# Mutating a nanobody against a Flammeovirga DUF2594 family protein

The target is a DUF2594 family protein from Flammeovirga, possibly a single domain of it.

Target sequence: MDENMIAMQFANAINTAESEAQIVQMMQGAFTMLQTMNLPEENIKDIAGKVSTFLETLEVEAGSQPEKNKAQAVKTLAELIG

Starting nanobody, numbered sequentially along the chain: EVQLVESGGGLVQPGGSLRLSCAASGVTLSDNAMGWFRQAPGKGREFVATHMTSGGSARTNYADSVKGRFTISRDNAGNSVYLQMNSLRAEDTAVYYCLFLEFDLGPNPYFREYWGQGTQVTVSS

In silico complex, binder last:
Amino acid sequence: MDENMIAMQFANAINTAESEAQIVQMMQGAFTMLQTMNLPEENIKDIAGKVSTFLETLEVEAGSQPEKNKAQAVKTLAELIG
Amino acid sequence: EVQLVESGGGLVQPGGSLRLSCAASGVTLSDNAMGWFRQAPGKGREFVATHMTSGGSARTNYADSVKGRFTISRDNAGNSVYLQMNSLRAEDTAVYYCLFLEFDLGPNPYFREYWGQGTQVTVSS
Repeated sequence: MDENMIAMQFANAINTAESEAQIVQMMQGAFTMLQTMNLPEENIKDIAGKVSTFLETLEVEAGSQPEKNKAQAVKTLAELIG
Repeated sequence: EVQLVESGGGLVQPGGSLRLSCAASGVTLSDNAMGWFRQAPGKGREFVATHMTSGGSARTNYADSVKGRFTISRDNAGNSVYLQMNSLRAEDTAVYYCLFLEFDLGPNPYFREYWGQGTQVTVSS
């Protein structure tokens, strides 16, 4: 999966999702898909690391739904890889 | 909305065989994966096998621990998935969950996962 495509897809989801629940659903499903591909654990951790780095730098407007979505994405990522 | 019905679990001796079935209804997307995860007591849910259809192509994947012993198959309509489990071992004891995953990998990605209620497989002498 292309790193630039992953970043664009996360940015689109964060900016357009109507609720934090949609972010949870998207991330859970993507994680499940990676598991069904039987990827090595180190590959999954590498992808998660790149997503974490991207989330740290993503600019979102204070008080906006994208801000809430970003916060949820950070939380959900930690739960999925913890 | 997708609904799943699992069947085929039970008690079997080591070395025995079982066949699990899962029927899906309400399927609307052509890109999807159907398969099986399992959860032993006190452990997390682990991947077992999947049949994925995307872009008109199909592929199967198996966890390393079940390769050569388990075979996943899917009917012509793609609404039912089967797991043939041979040479069963005590460590295969778990609740087996059917997965149905709808997805779209475009610029606005979409994922929706559905899980069955689970069917118990117990391998014991």

All structures and effects on binding described here are computed, not measured.

1. The first variant changes the binder's methionine 52 to tyrosine and arginine 112 to glycine. Met52, in CDR2, rests against the target's Met33, and Arg112, in CDR3, hydrogen-bonds to the target's Gln25. According to the prediction, this variant binds far worse than the starting sequence, which remains the working design. No reliable complex emerges. Either the bulky ring or the loss of the arginine side chain could be responsible.

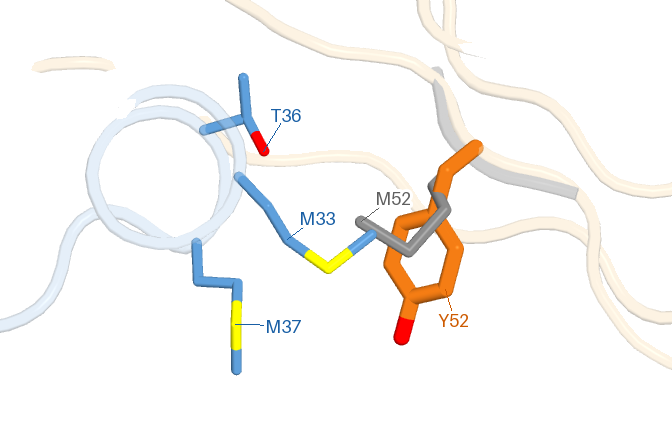
Methionine 52 to tyrosine near target Met33, Thr36 and Met37, with the old side chain in gray, the new one in orange and target residues in blue. The close-ups each come from a single predicted structure, whose polar contacts are dashed; the text goes by what most predictions agree on, which may be fewer bonds.

2. Proline 107 to asparagine alters a CDR3 residue whose backbone hydrogen-bonds to the target's Asn12. Predicted affinity stays about the same, and Pro107 is retained. Asn107 makes the same bond, which evidently does not require the proline ring.

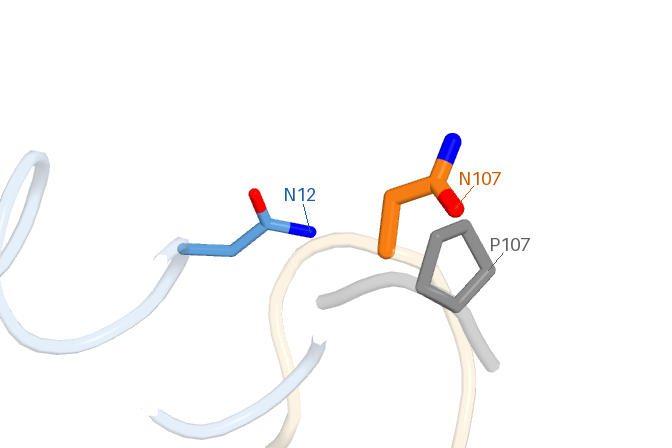
Proline 107 to asparagine beside target Asn12.

3. Leucine 99 to histidine replaces a CDR3 side chain lying against the target's Thr32. The mutation greatly destabilizes the modelled complex and is dropped. The binder has no dependable placement, perhaps because a rigid, polar ring fits poorly where leucine offers a nonpolar surface to the threonine.

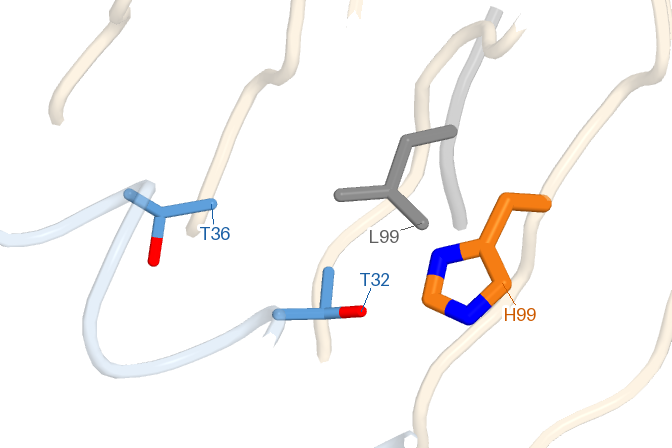
Leucine 99 to histidine with target Thr32 and Thr36.

4. Arginine 112 to tyrosine is paired with glutamate 113 to asparagine. These CDR3 neighbors hydrogen-bond to the target's Gln25 and Thr32, respectively. Following the mutations, the binder is predicted to bind more weakly, and neither is kept. Its position on the target is uncertain. The replacements can still form hydrogen bonds, but may lack the reach or geometry of the long, charged originals.

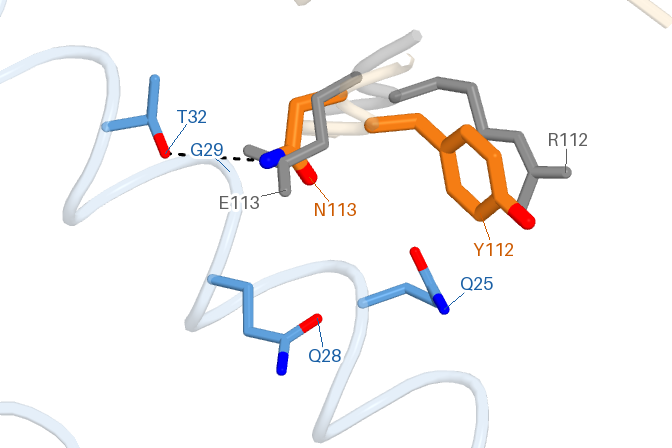
Arginine 112 to tyrosine and glutamate 113 to asparagine with target Gln25, Gln28, Gly29 and Thr32.

5. Proline 109 to leucine accompanies phenylalanine 111 to leucine, both in CDR3. Pro109 touches the target's Gln9, while Phe111 covers target Met26, Gly29, Ala30 and Met33. This variant's affinity is expected to sink far below that of the working design, which stands. No convincing binding mode is found. Small glycine and alanine residues leave room on a helix for a flat ring, and leucine may fill that space poorly, although the two mutations cannot be separated here.

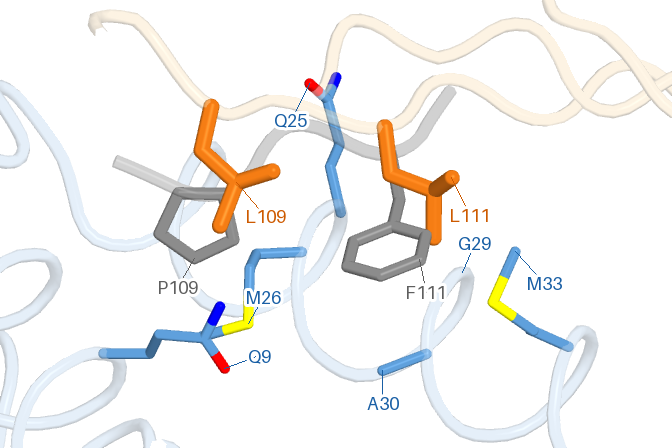
Proline 109 and phenylalanine 111, each changed to leucine, with target Gln9, Met26, Gly29, Ala30 and Met33.

6. Leucine 101 to threonine is combined with phenylalanine 111 to tyrosine. Both original CDR3 side chains contact the target's Met33. According to the prediction, the variant binds much worse than the working design, so it is discarded. The model cannot place it with confidence. Each mutation brings a hydroxyl group to a nonpolar patch, where burying it would plausibly be costly.

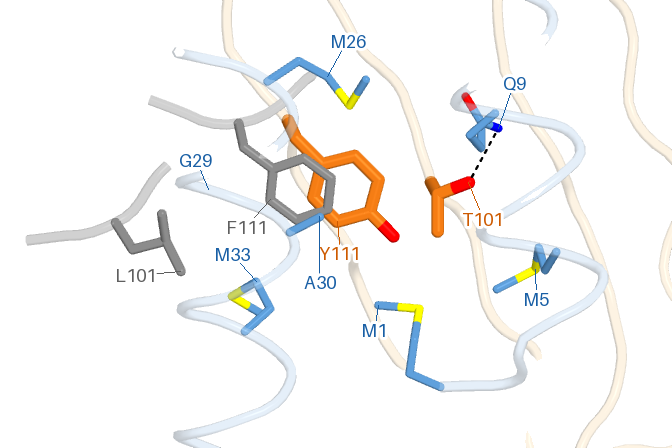
Leucine 101 to threonine and phenylalanine 111 to tyrosine with target Met26, Gly29, Ala30 and Met33.

7. Leucine 101 to glycine and glutamate 113 to asparagine alter the residues that meet the target's Met33 and Thr32, respectively. Predicted affinity falls sharply, and the working design is unchanged. There is no trustworthy structure to inspect. Glycine removes a hydrophobic side chain and loosens the backbone, while asparagine shortens a hydrogen-bonding one, and either could account for the loss.

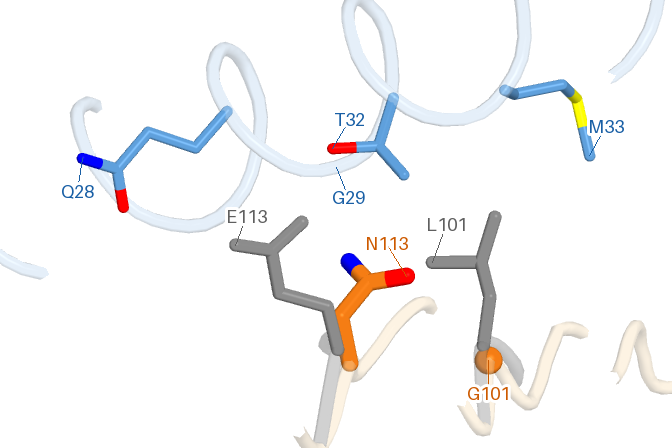
Leucine 101 to glycine and glutamate 113 to asparagine with target Gly29, Thr32 and Met33.

8. Proline 109 to leucine now comes with tyrosine 110 to phenylalanine. Pro109 lies against the target's Gln9, and its CDR3 neighbor Tyr110 makes no lasting target contact. The pair stabilizes the modelled complex, and this variant becomes the working design. Leu109 still touches Gln9, Phe110 has no consistent partner, and the binder's Arg112 now leans on target Gln25 as well as hydrogen-bonding to it. The loop may be settling more snugly, though neither mutation can take sole credit. That Leu109 is accepted here casts suspicion on Leu111 in variant 5.

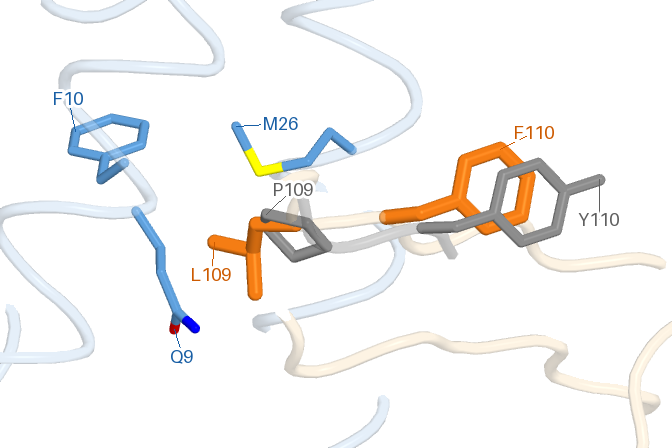
Proline 109 to leucine and tyrosine 110 to phenylalanine with target Gln9, Phe10 and Met26.

9. Threonine 50 to leucine is made together with proline 107 to leucine. Thr50, in CDR2, contacts the target's Thr36, and Pro107 bonds through its backbone to target Asn12. Following these mutations, the binder is predicted to bind far more weakly, and the pair is set aside. With no well-defined complex, it is unclear whether either larger side chain crowds the interface or the loop changes shape.

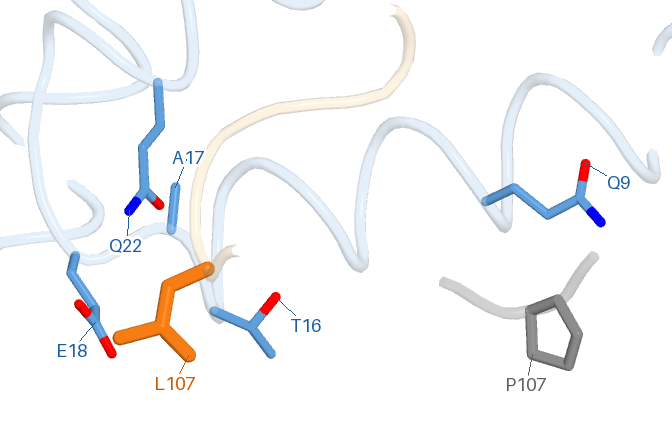
Proline 107 to leucine near target Gln9, Thr16, Ala17, Glu18 and Gln22.

10. Proline 107 to alanine changes only the residue whose backbone bonds to the target's Asn12. The variant's predicted affinity drops far below that of the working design, so proline stays. No reliable arrangement is found. Loss of proline's rigidity is an incomplete explanation, since asparagine was tolerated in the starting design. The position may need a residue suited to a particular turn, as proline and asparagine often are.

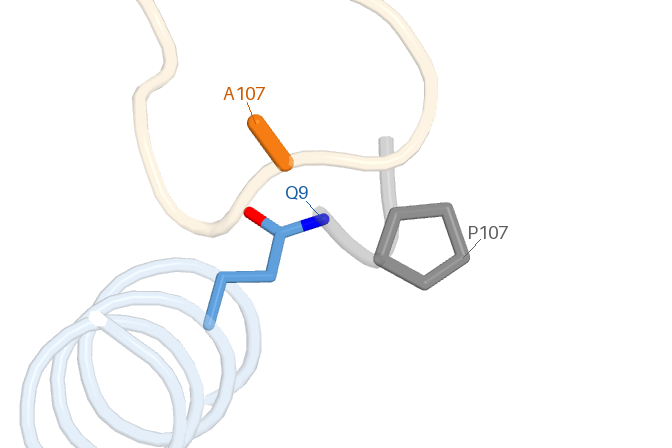
Proline 107 to alanine with target Gln9.

11. Serine 57 to isoleucine affects a CDR2 residue with no persistent target contact. According to the prediction, this variant binds far worse than the working design, and it is not kept. Its placement is uncertain, and the contacts offer no explanation. A branched, hydrophobic side chain might disturb the shape of CDR2.

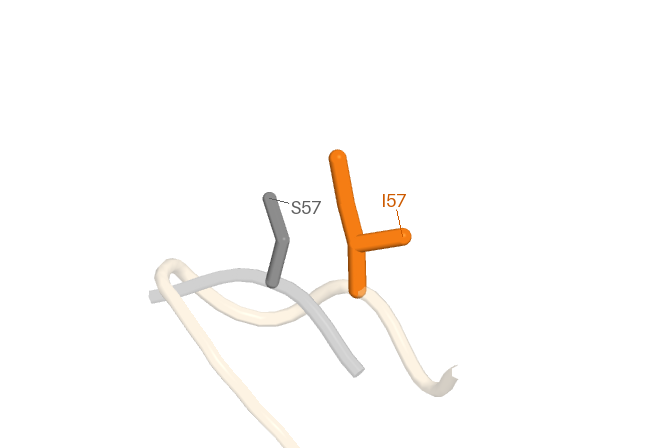
Serine 57 to isoleucine, with no target residue close enough to be drawn.

12. Phenylalanine 111 to asparagine replaces the ring that covers the target's Met26, Gly29, Ala30 and Met33. Predicted affinity goes down steeply, and Phe111 is retained. The binder adopts a different orientation, in which Asn111 touches and hydrogen-bonds to target Gln9 and Asn12. These polar contacts apparently cannot replace the nonpolar packing. Made alone, this mutation gives direct support to the idea that Phe111 anchors the interface.

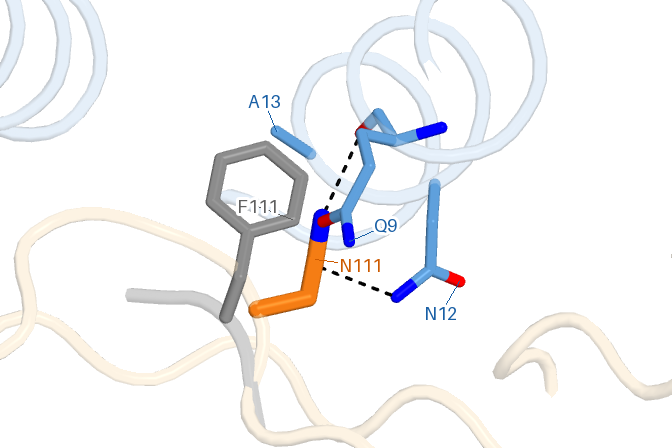
Phenylalanine 111 to asparagine with target Gln9, Asn12 and Ala13.

13. Glutamate 113 to leucine exchanges the hydrogen-bond partner of the target's Thr32 for a hydrocarbon side chain. The mutation strongly destabilizes the predicted complex and is discarded. No credible binding mode remains. Leucine cannot accept a bond from the threonine hydroxyl, and the asparagine variants hint that polarity alone may not suffice either.

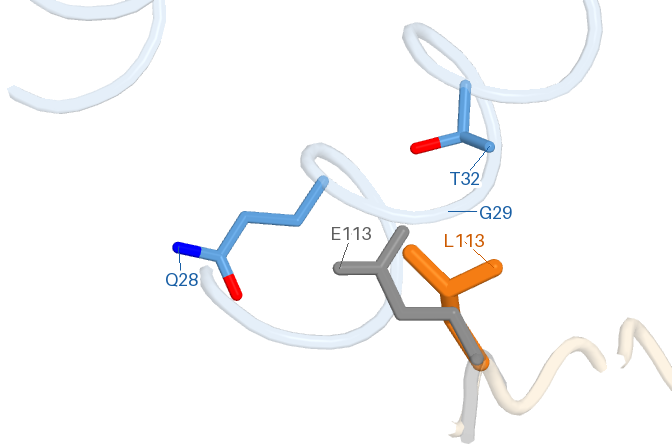
Glutamate 113 to leucine with target Gln28, Gly29 and Thr32.

14. Leucine 109 to proline restores the starting residue beside the target's Gln9, while arginine 112 to leucine replaces the side chain that touches and hydrogen-bonds to target Gln25. Following these mutations, the binder is expected to bind much more weakly, and the working design stands. The model settles on no clear complex. Because Pro109 supported a well-defined interface at the start, losing arginine is the likelier cause, though it is never tested alone.

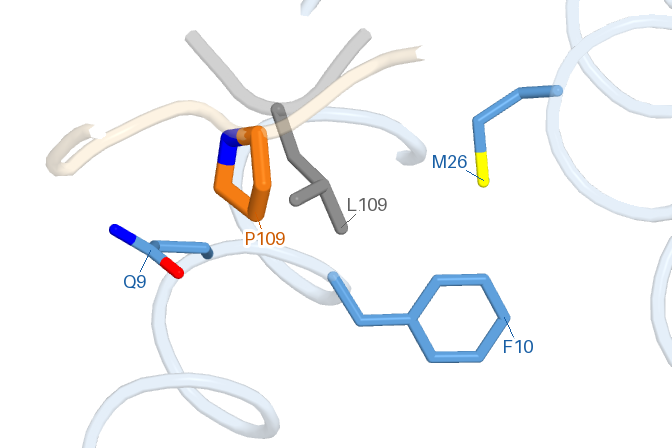
Leucine 109 to proline with target Gln9, Phe10 and Met26.

15. Threonine 50 to leucine is made by itself, at the CDR2 position touching the target's Thr36. The variant's predicted affinity rises above that of the working design, which it replaces. Leu50 keeps the Thr36 contact, while the binder's framework Phe47 loses its contact with target Asn38. The larger nonpolar side chain probably fits more fully against the threonine's methyl group. This result also points to Leu107 as the source of the loss in variant 9.

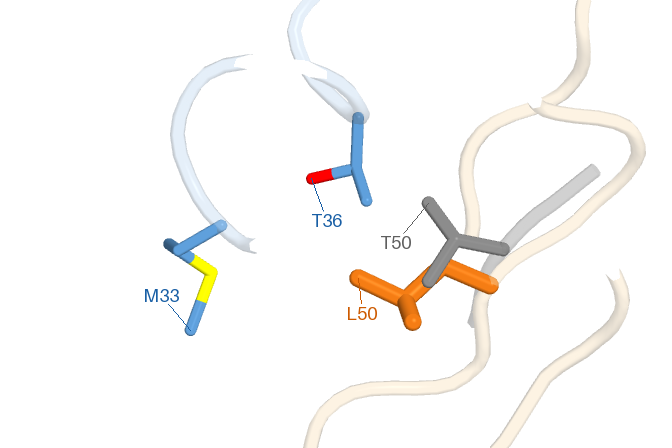
Threonine 50 to leucine with target Met33 and Thr36.

16. Methionine 52 to leucine is paired with glutamate 113 to aspartate. Met52 rests on the target's Met33, and Glu113 now touches target Gln28 besides bonding to Thr32. According to the prediction, the variant binds far worse than the working design, so neither mutation is kept. The binder shifts, leaving Leu52 against target Met37 and Asp113 only grazing Met26 and Gly29. Aspartate keeps the charge but may be too short to hold Thr32, although the shorter, branched leucine could also contribute.

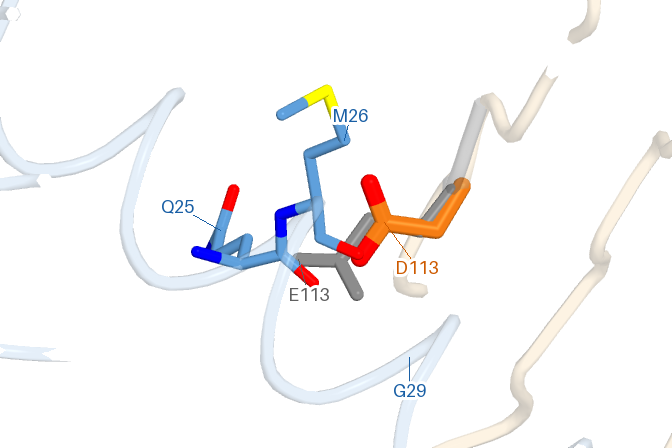
Glutamate 113 to aspartate with target Gln25, Met26 and Gly29.

17. Methionine 52 to lysine is combined with glycine 106 to alanine. Met52 contacts the target's Met33, and Gly106, in CDR3, makes a backbone hydrogen bond to target Gln9. Predicted affinity goes up, and this variant becomes the working design. Lys52 still lies against Met33, plausibly because its long, unbranched chain resembles methionine's. Ala106 only brushes Gln9, but the binder's Asn108 gains contacts with target Asn12 and Ala13 and a hydrogen bond to Thr16. Alanine may steer the loop toward that helix, though the two mutations' contributions are not separated.

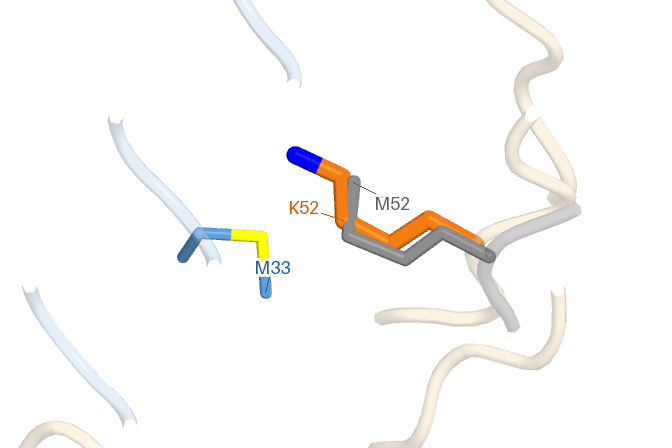
Methionine 52 to lysine beside target Met33.

The best design overall carries threonine 50 to leucine, methionine 52 to lysine, glycine 106 to alanine, proline 109 to leucine and tyrosine 110 to phenylalanine. It is predicted to bind far better than the starting nanobody, with a confidently modelled interface.

Final sequence: EVQLVESGGGLVQPGGSLRLSCAASGVTLSDNAMGWFRQAPGKGREFVALHKTSGGSARTNYADSVKGRFTISRDNAGNSVYLQMNSLRAEDTAVYYCLFLEFDLAPNLFFREYWGQGTQVTVSS

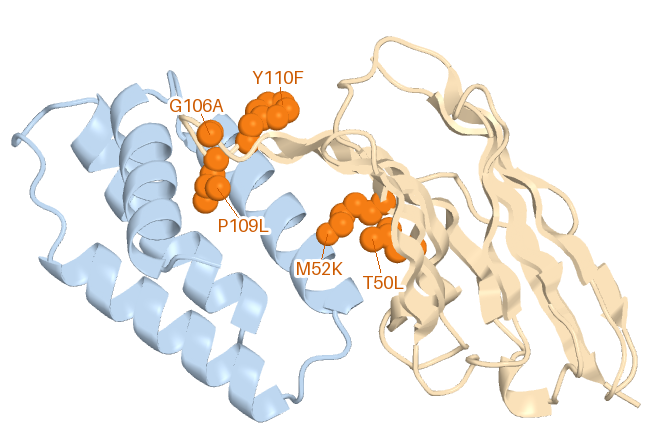
The whole final complex, with the target in pale blue, the binder in pale orange and side chains that differ from the start as orange spheres.

Against this target, the predictions favor nonpolar coverage of the helical face from Met26 to Thr36. The binder's Phe111 lies over Met26, Gly29, Ala30 and Met33, with Leu101, Phe103 and the long chain of Lys52 also meeting Met33. Binder Leu99, Leu50 and the framework aromatics Phe37, Phe47 and Trp115 cover the region around target Thr32 and Thr36.

Around this core, the predictions favor long polar side chains, with binder Arg112 reaching Gln25 and Glu113 reaching Thr32. Framework Asn61 and Tyr62 add hydrogen bonds to target Thr36 and Asn38. The target helix from Gln9 to Thr16 is held by backbone bonds from binder residues 105, 107 and 109 and by Asn108, while Leu109 also fits against target Phe10 and Met26.

The predictions argue against polar replacements at binder positions 99 and 111, shortening or removing the polar groups at 112 and 113, and alanine or leucine at 107. They also disfavor isoleucine at 57, even though the serine there makes no steady contact with the target.